Side-chain changes in a minibinder against a Uma2 family endonuclease

The binder covers a surface near the N-terminus of a Uma2 family endonuclease from Actinoplanes, where a strand, a short helix and neighbouring loops present a mixture of hydrophobic and charged residues. All structures are computed, and each effect on binding is judged from a model's scoring of the interface, not from experiment.

Target sequence: MSDQPLDLSRTWTEAEYLALGELDIRTELVDGKILVSPSPSFAHQNISRYLANALEPAAWTVGLVVAEAVDVRIGEGTIVCPDVIVGKFSWERGANDAADTVLVVEVTSPSNAGWDRSGKMERYAAARIPWYLLAEPGKPDLRTVSLRLLRLDGTHYRTHAFAGPDEVLTSDEPFPINIHARKLIRPSA

Starting binder, 93 residues: HDARDARFLRQLRQLIRVARRIERKSSIPPDVVLEPPAGAGGPSPRTVAARRDALVDAVRSGRSEDEAAEEVLRFSPDDDADFVLVIQPRRRR

A model of the two together, with the target as the first chain:
């Protein structure tokens, strides 16, 4: 019996998932399954916060708002929690819609389940989110970060702009972006 | 392996905590599953089943999150294979 293939056919509905409310740890619903993510590191949280701060003034110039760690419905039975989003999101608690999302930002982490990330980009593209920003901290000490801004082109994302650790990410789209990669990492005093 | 074990223990504690909370909030017992990564050569089906059984026992035990997570660690081999942590409902209301 223990050697039988796992039965993974049972799913939570979106309503059941949302009714759970706060679980005190980041979770996501993916194809009706609840995924539990590790708590983010100090470095991850700070990079995410600095990215949100860097994006917010420019986003406001085009009537968009920035939010951190809020739910976004990107498909039936799939509600994710990106590190940062930019778009027209609801003040109400609950999932925001992918159709109102202009840019999703993800900060990679050496301690996250690496397989989450392999499917998220494809899912954001399927949800037709037009822009994706990937922040990748440098190994081994996470003292650098590179930035890759990707634009949805057909069914896949393509790199639109890139900044290495000592460079500035510059783009006129989706709004004026100017992010100094070095400023996302601050030395401890 | 101490730094890797510490990270894995934190993940297991988080898993156990969330699974227990889901059961309390929903009154639906969760099935907690470690799903192997797609497309990768993973551990044997027997290894996967043993980890699942240990995890189910840990979630349902009266042990603290720390004690339960340490029990599951004993069934986790030294490999660094990532698993997607999946929680599905055991039955619907």
């Amino acid at each position: 019996m223990s050697d039988q293939p796992l039965d993974l056919s049972r799913t939570w509905t979106e309503a059941e998932y949302l009714a759970l409310g706060e679980l005190d740890i980041r979770t996501e619903l993916v194809d009706g399954k609840i995924l539990v993510s590790p708590s983010p590191s100090f470095a991850h949280q700070n990079i995410s916060r600095y990215l949100a701060n860097a994006l917010e003034p420019a986003a406001w110039t085009v009537g968009l708002v920035v939010a951190e760690a809020v739910d976004v419905r990107i498909g039936e039975g799939t509600i994710v929690c990106p590190d940062v989003i930019v778009g027209k999101f609801s003040w109400e608690r609950g999932a925001n819609d992918a159709a109102d999302t202009v840019l999703v930002v993800e900060v990679t982490s050496p301690s996250n389940a690496g397989w989450d990330r392999s499917g998220k980009m494809e899912r954001y593209a399927a949800a037709r989110i037009p822009w994706y920003l990937l922040a990748e901290p440098g190994k081994p000490d996470l003292r650098t970060v590179s930035l890759r801004l990707l634009r949805l082109d057909g069914t896949h994302y393509r790199t639109h702009a890139f900044a290495g650790p000592d460079e500035v990410l510059t783009s006129d789209e989706p709004f004026p972006i100017n992010i100094h990669a070095r400023k996302l990492i601050r030395p401890s005093a | 392996h101490d730094a890797r074990d510490a990270r894995f223990l934190r993940q297991l504690r988080q898993l156990i905590r969330v699974a227990r909370r889901i059961e309390r909030k929903s009154s639906i017992p969760p099935d907690v599953v470690l799903e192997p990564p797609a497309g990768a050569g993973g551990p044997s089906p027997r290894t996967v089943a043993a980890r699942r059984d240990a995890l189910v026992d840990a979630v349902r035990s009266g042990r603290s999150e720390d004690e339960a997570a340490e029990e599951v660690l004993r069934f986790s081999p030294d490999d660094d294979a990532d698993f997607v942590l999946v929680i599905q409902p055991r039955r619907r209301r």

In the starting model, the binder's first helix lies across target Leu20, Leu23, Ile25 and Val36, while its second strand pairs with the target backbone at Ile34. Each trial modifies the best design so far, called the baseline, and is compared with it.

Trial 1, I22M, is predicted to weaken binding severely. Binder Ile22, on the first helix, rests against target Trp12, Leu20 and Leu23, and with methionine the model finds no reliable binding mode. Both residues are hydrophobic, so the compact, branched shape of isoleucine probably matters.

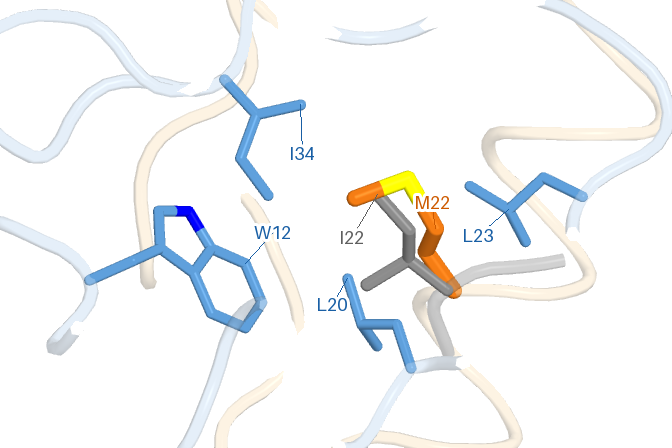
I22M beside target Trp12, Leu20, Leu23 and Ile34, with the old side chain in gray, the new one in orange and target residues in blue. Each close-up shows one of several predicted models, with close polar atoms joined by dashes; only those that persist from model to model count as bonds in the text.

In trial 2, D31L leaves predicted binding essentially unchanged and is not kept. This position on the binder's first strand trades a salt bridge with target Arg10 for nonpolar contact with target Leu6, suggesting that the bridge is replaceable.

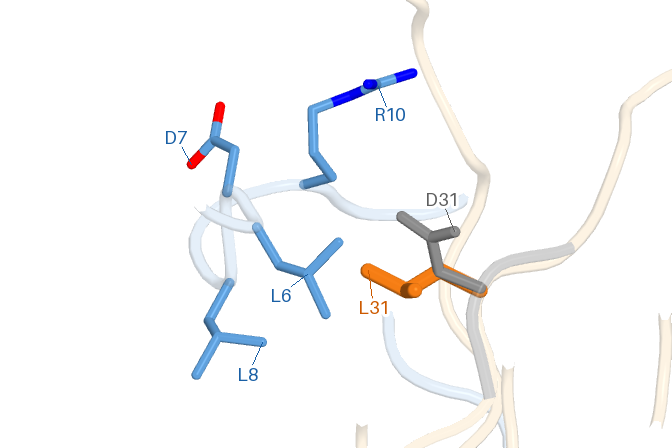
D31L with target Leu6, Asp7, Leu8 and Arg10.

V18F, in trial 3, is far inferior by the score. Val18 of the binder helix nestles among target Leu23, Ile25 and Val36. The variant cannot be placed with confidence, plausibly because an aromatic ring is too large for that space.

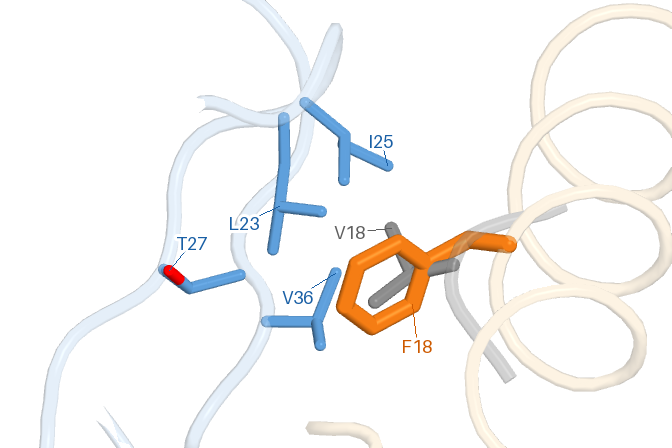
V18F among target Leu23, Ile25, Thr27 and Val36.

Trial 4 combines K25R and S26G and is predicted to strengthen binding, so both enter the baseline. At the end of the binder helix, Arg25 retains lysine's hydrogen bonds to the backbone of target Leu20 and Glu22, while Gly26 gives up serine's glancing contact with target Trp12 and Leu20. Binder Ile28 now meets target Glu16 and binder Val18 reaches target Thr27, although binder Asp31 loses its salt bridge. Glycine may let the loop settle closer, but neither change is tested alone.

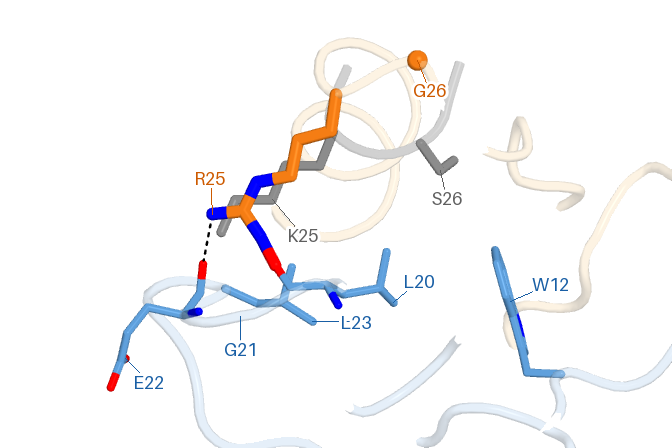
K25R and S26G near target Trp12, Leu20 and Glu22.

With Q14E and R91S, trial 5 is expected to weaken binding greatly, and it yields no dependable complex. In the baseline, binder Gln14 touches target Ile25 and hydrogen-bonds to target Ser39. Arg91, in the binder's tail, engages target Ser9 and the Thr11 backbone and forms a salt bridge with target Glu16. Losing that bridge or putting a charge beside Ile25 could each be costly.

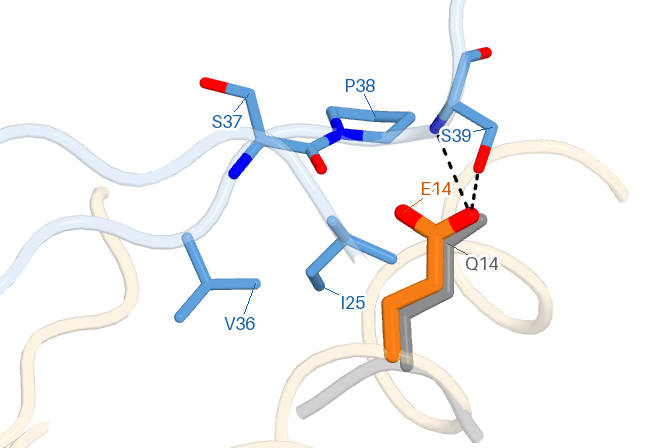
Q14E with target Ile25, Val36, Pro38 and Ser39.

Q14S and R21Q together, in trial 6, are superior by the score and are carried forward. Binder Ser14 still touches target Ile25, without the bond to target Ser39. Binder Gln21 remains against target Leu23 and replaces arginine's salt bridge to target Asp24 with hydrogen bonds to that residue's side chain and backbone. An amide, able to both donate and accept, may suit this loop, though the gain belongs to the pair.

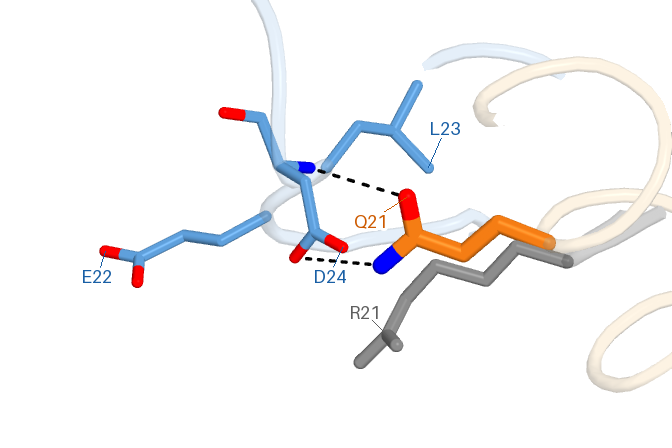
R21Q beside target Glu22, Leu23 and Asp24.

Trial 7, V86I with R93S, is about level by the score, and the baseline stands. On the second strand, binder Ile86 keeps valine's contact with target Lys33 but not with target Leu35, which new contacts elsewhere may offset. Binder position 93 has no lasting partner in either form.

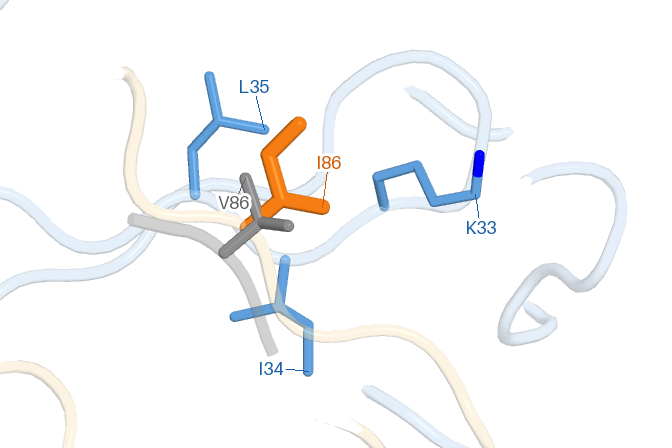
V86I alongside target Lys33, Ile34 and Leu35.

In trial 8, I22K and R90S sharply weaken predicted binding, leaving the binder's placement uncertain. Binder Arg90 makes no stable contact with the target, so the likelier cause is the charged lysine where binder Ile22 meets target Trp12 and Leu20.

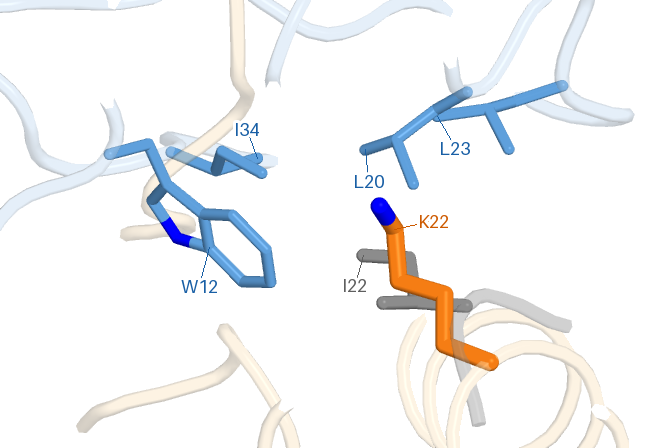
I22K, overlaid on the earlier design's pose, with target Trp12, Leu20, Leu23 and Ile34.

Trial 9 pairs I22T with I87E and is markedly inferior by the score. No credible complex emerges. Binder Ile87 makes backbone hydrogen bonds with target Trp12 and Ile34 and leans against the latter. Both changes put polar groups on hydrophobic surface, and either could be responsible.

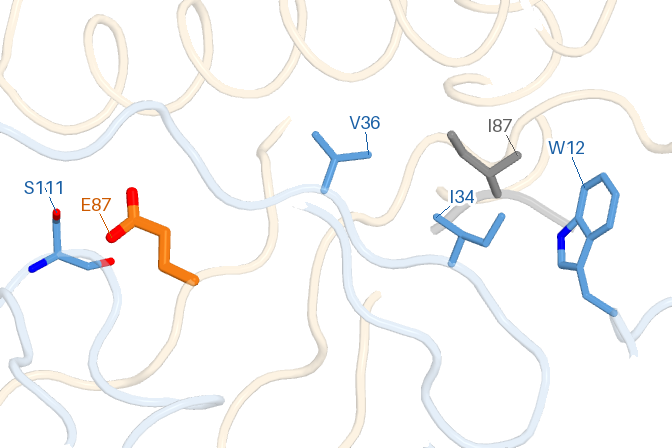
I87E, superimposed on the earlier design's pose, with target Trp12, Ile34 and Val36.

I87L and Q88L, in trial 10, are predicted to weaken binding substantially. Binder Leu87 preserves the backbone bonds, while binder Leu88 keeps glutamine's contact with target Lys33 but exchanges target Arg10 for Leu8. The binder shifts, parting its Ile28 from target Glu16 and its Arg91 from target Thr11 and Glu16. These strand side chains may therefore help position the neighbouring loops.

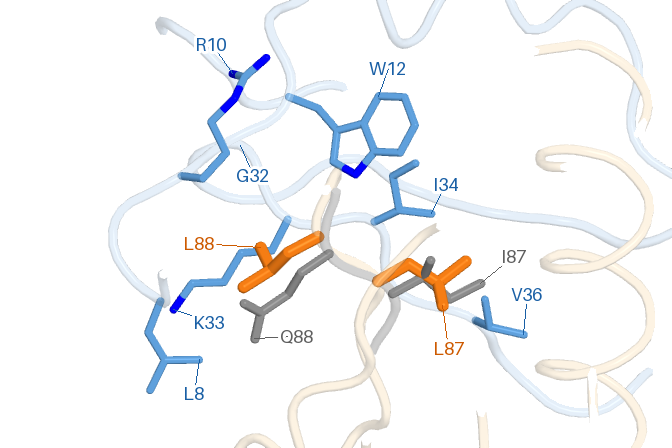
I87L and Q88L with target Leu8, Arg10, Trp12, Lys33 and Ile34.

Trial 11, Q21K with Q88T, is much inferior by the score. Binder Lys21 forms a salt bridge with target Asp24 in place of glutamine's hydrogen bonds, and the shorter binder Thr88 no longer reaches target Arg10. Either loss may contribute, and the new charge pair appears not to compensate.

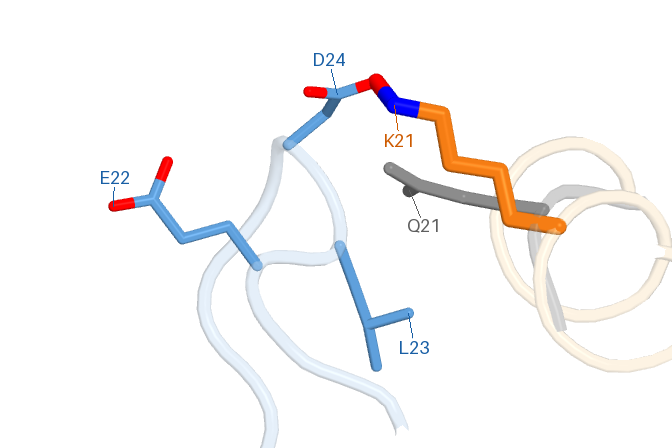
Q21K beside target Glu22, Leu23 and Asp24.

In trial 12, P89D alone greatly weakens computed binding. Binder Pro89 ends the second strand against target Arg10, Thr11 and Trp12, and the variant has no well-defined bound position. Aspartate presumably supplies neither the ring's nonpolar surface nor its backbone restraint, and nearby target Glu16 may repel it.

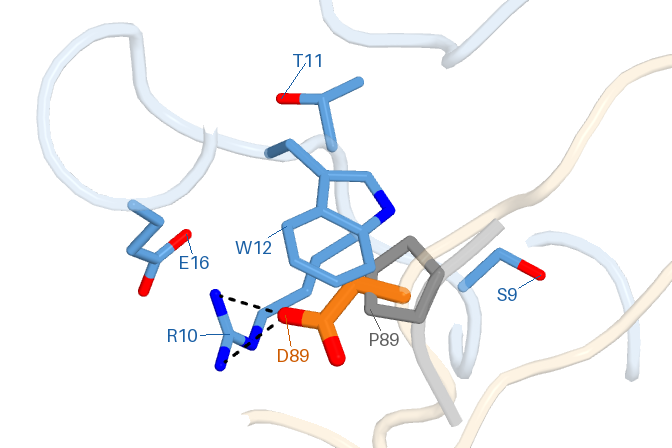
P89D with target Arg10, Thr11, Trp12 and Glu16.

Trial 13 introduces V18A and R90P and is far inferior by the score. Binder Ala18 keeps target Ile25 but loses Thr27 and Val36, while binder Pro90 only grazes target Arg10 and Trp12. The binder moves, and its Gln21 loses a hydrogen bond to target Asp24. Alanine may underfill the space that phenylalanine seems to crowd, although proline could also distort the tail.

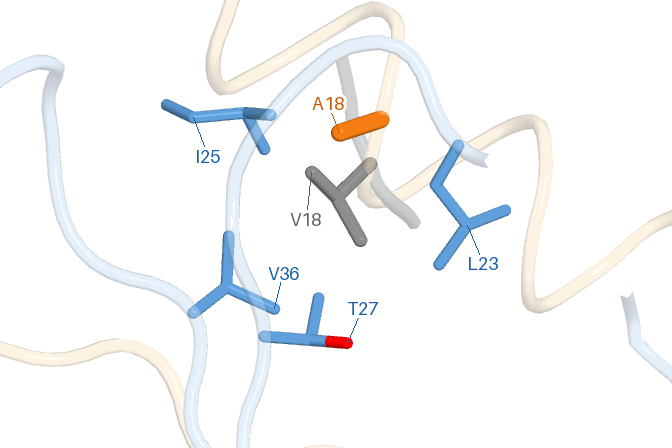
V18A among target Leu23, Ile25, Thr27 and Val36.

For I22Y with R91V, in trial 14, the prediction is much weaker binding, with no trustworthy arrangement of the chains. Tyrosine may be too bulky beside target Trp12 and Leu20, and valine cannot reproduce the salt bridge from binder Arg91 to target Glu16.

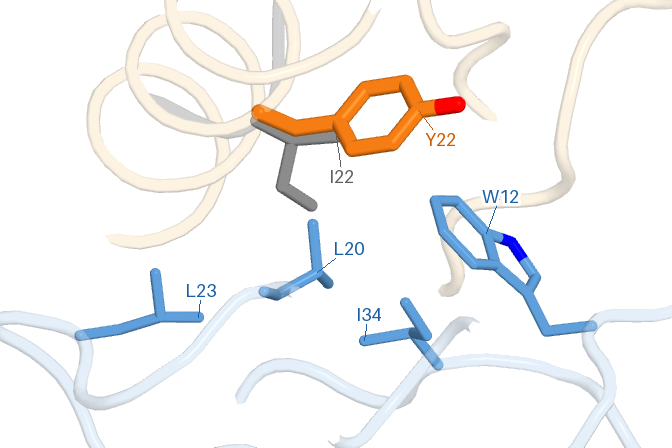
I22Y beside target Trp12, Leu20, Leu23 and Ile34.

Trial 15, L15Y, is predicted to strengthen binding and joins the baseline. Leu15 on the binder helix touches only target Val36, whereas tyrosine also covers target Leu35 and hydrogen-bonds to the Val36 backbone. Its ring and hydroxyl apparently outweigh the contacts that binder Val84 and Val86 lose with target Leu35.

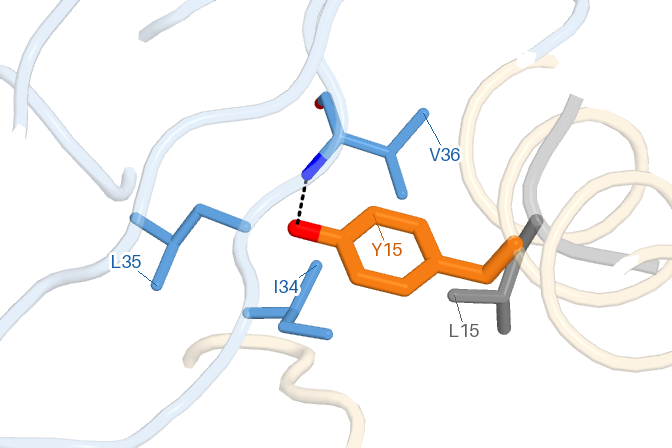
L15Y alongside target Ile34, Leu35 and Val36.

R25W and D82Y make trial 16 greatly inferior by the score, and the model cannot settle on a complex. Binder Asp82 lies in a loop with no persistent target partner. The more probable cause is that tryptophan cannot match the hydrogen bonds from binder Arg25 to the backbone of target Leu20 and Glu22.

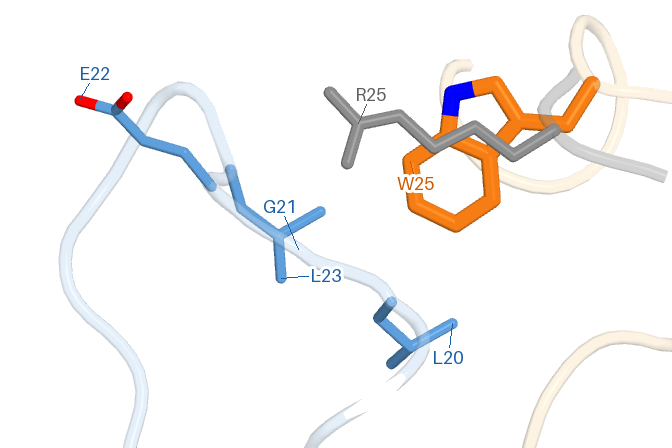
R25W, placed on the earlier design's pose, with target Leu20, Gly21, Glu22 and Leu23.

In trial 17, Y15W and E35W are predicted to weaken binding and are not retained. Binder Trp15 touches target Val36 but loses the backbone hydrogen bond and the contact with target Leu35. Binder Trp35, on the first strand, trades a salt bridge with target Lys33 for contact with target Pro5, Leu6 and Trp115. The binder shifts, and its Arg91 releases target Leu8 and Ser9. The added aromatic surface seems not to repay these losses.

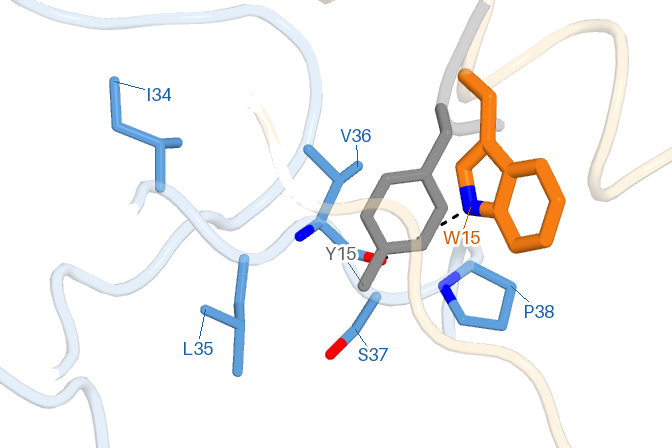
Y15W with target Leu35, Val36 and Pro38.

The best design overall is that of trial 15, which carries Q14S, L15Y, R21Q, K25R and S26G. It is far superior to the start by the score, and its interface is confidently modelled.

Final binder: HDARDARFLRQLRSYIRVARQIERRGSIPPDVVLEPPAGAGGPSPRTVAARRDALVDAVRSGRSEDEAAEEVLRFSPDDDADFVLVIQPRRRR

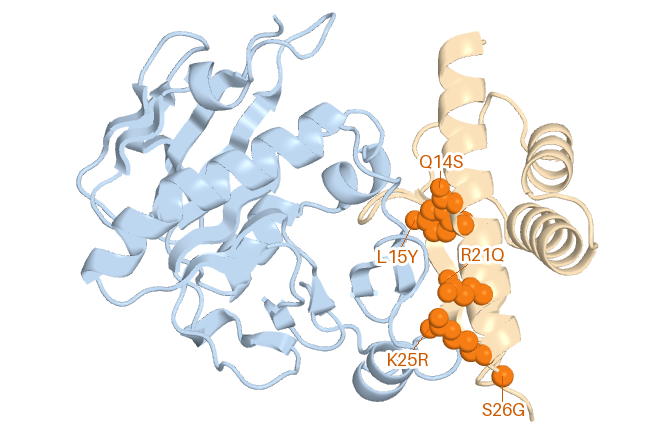
The final complex, with the target in pale blue, the binder in pale orange and side chains that differ from the start as orange spheres.

For this target, the predictions favor a helix that covers the hydrophobic patch with medium-sized, branched side chains, binder Val18 and Ile22. Around them they favor residues that hydrogen-bond to the target backbone: binder Tyr15, Gln21 (tested together with Ser14) and Arg25 (together with Gly26). A paired strand and its tail carry the rest of the interface, with branched Ile87, polar Gln88, rigid Pro89 and a positive Arg91 facing target Glu16, although of these only Pro89 is changed in isolation. Binder positions 31, 86 and 93 tolerate the substitutions tried. The predictions disfavor longer, bulkier or polar replacements at position 22, a large ring at 18, and acidic residues at 87 or 89. Paired changes also caution against shrinking position 18, placing tryptophan at 15 or 25, and assuming that a salt bridge or a conservative hydrophobic swap will preserve the fit.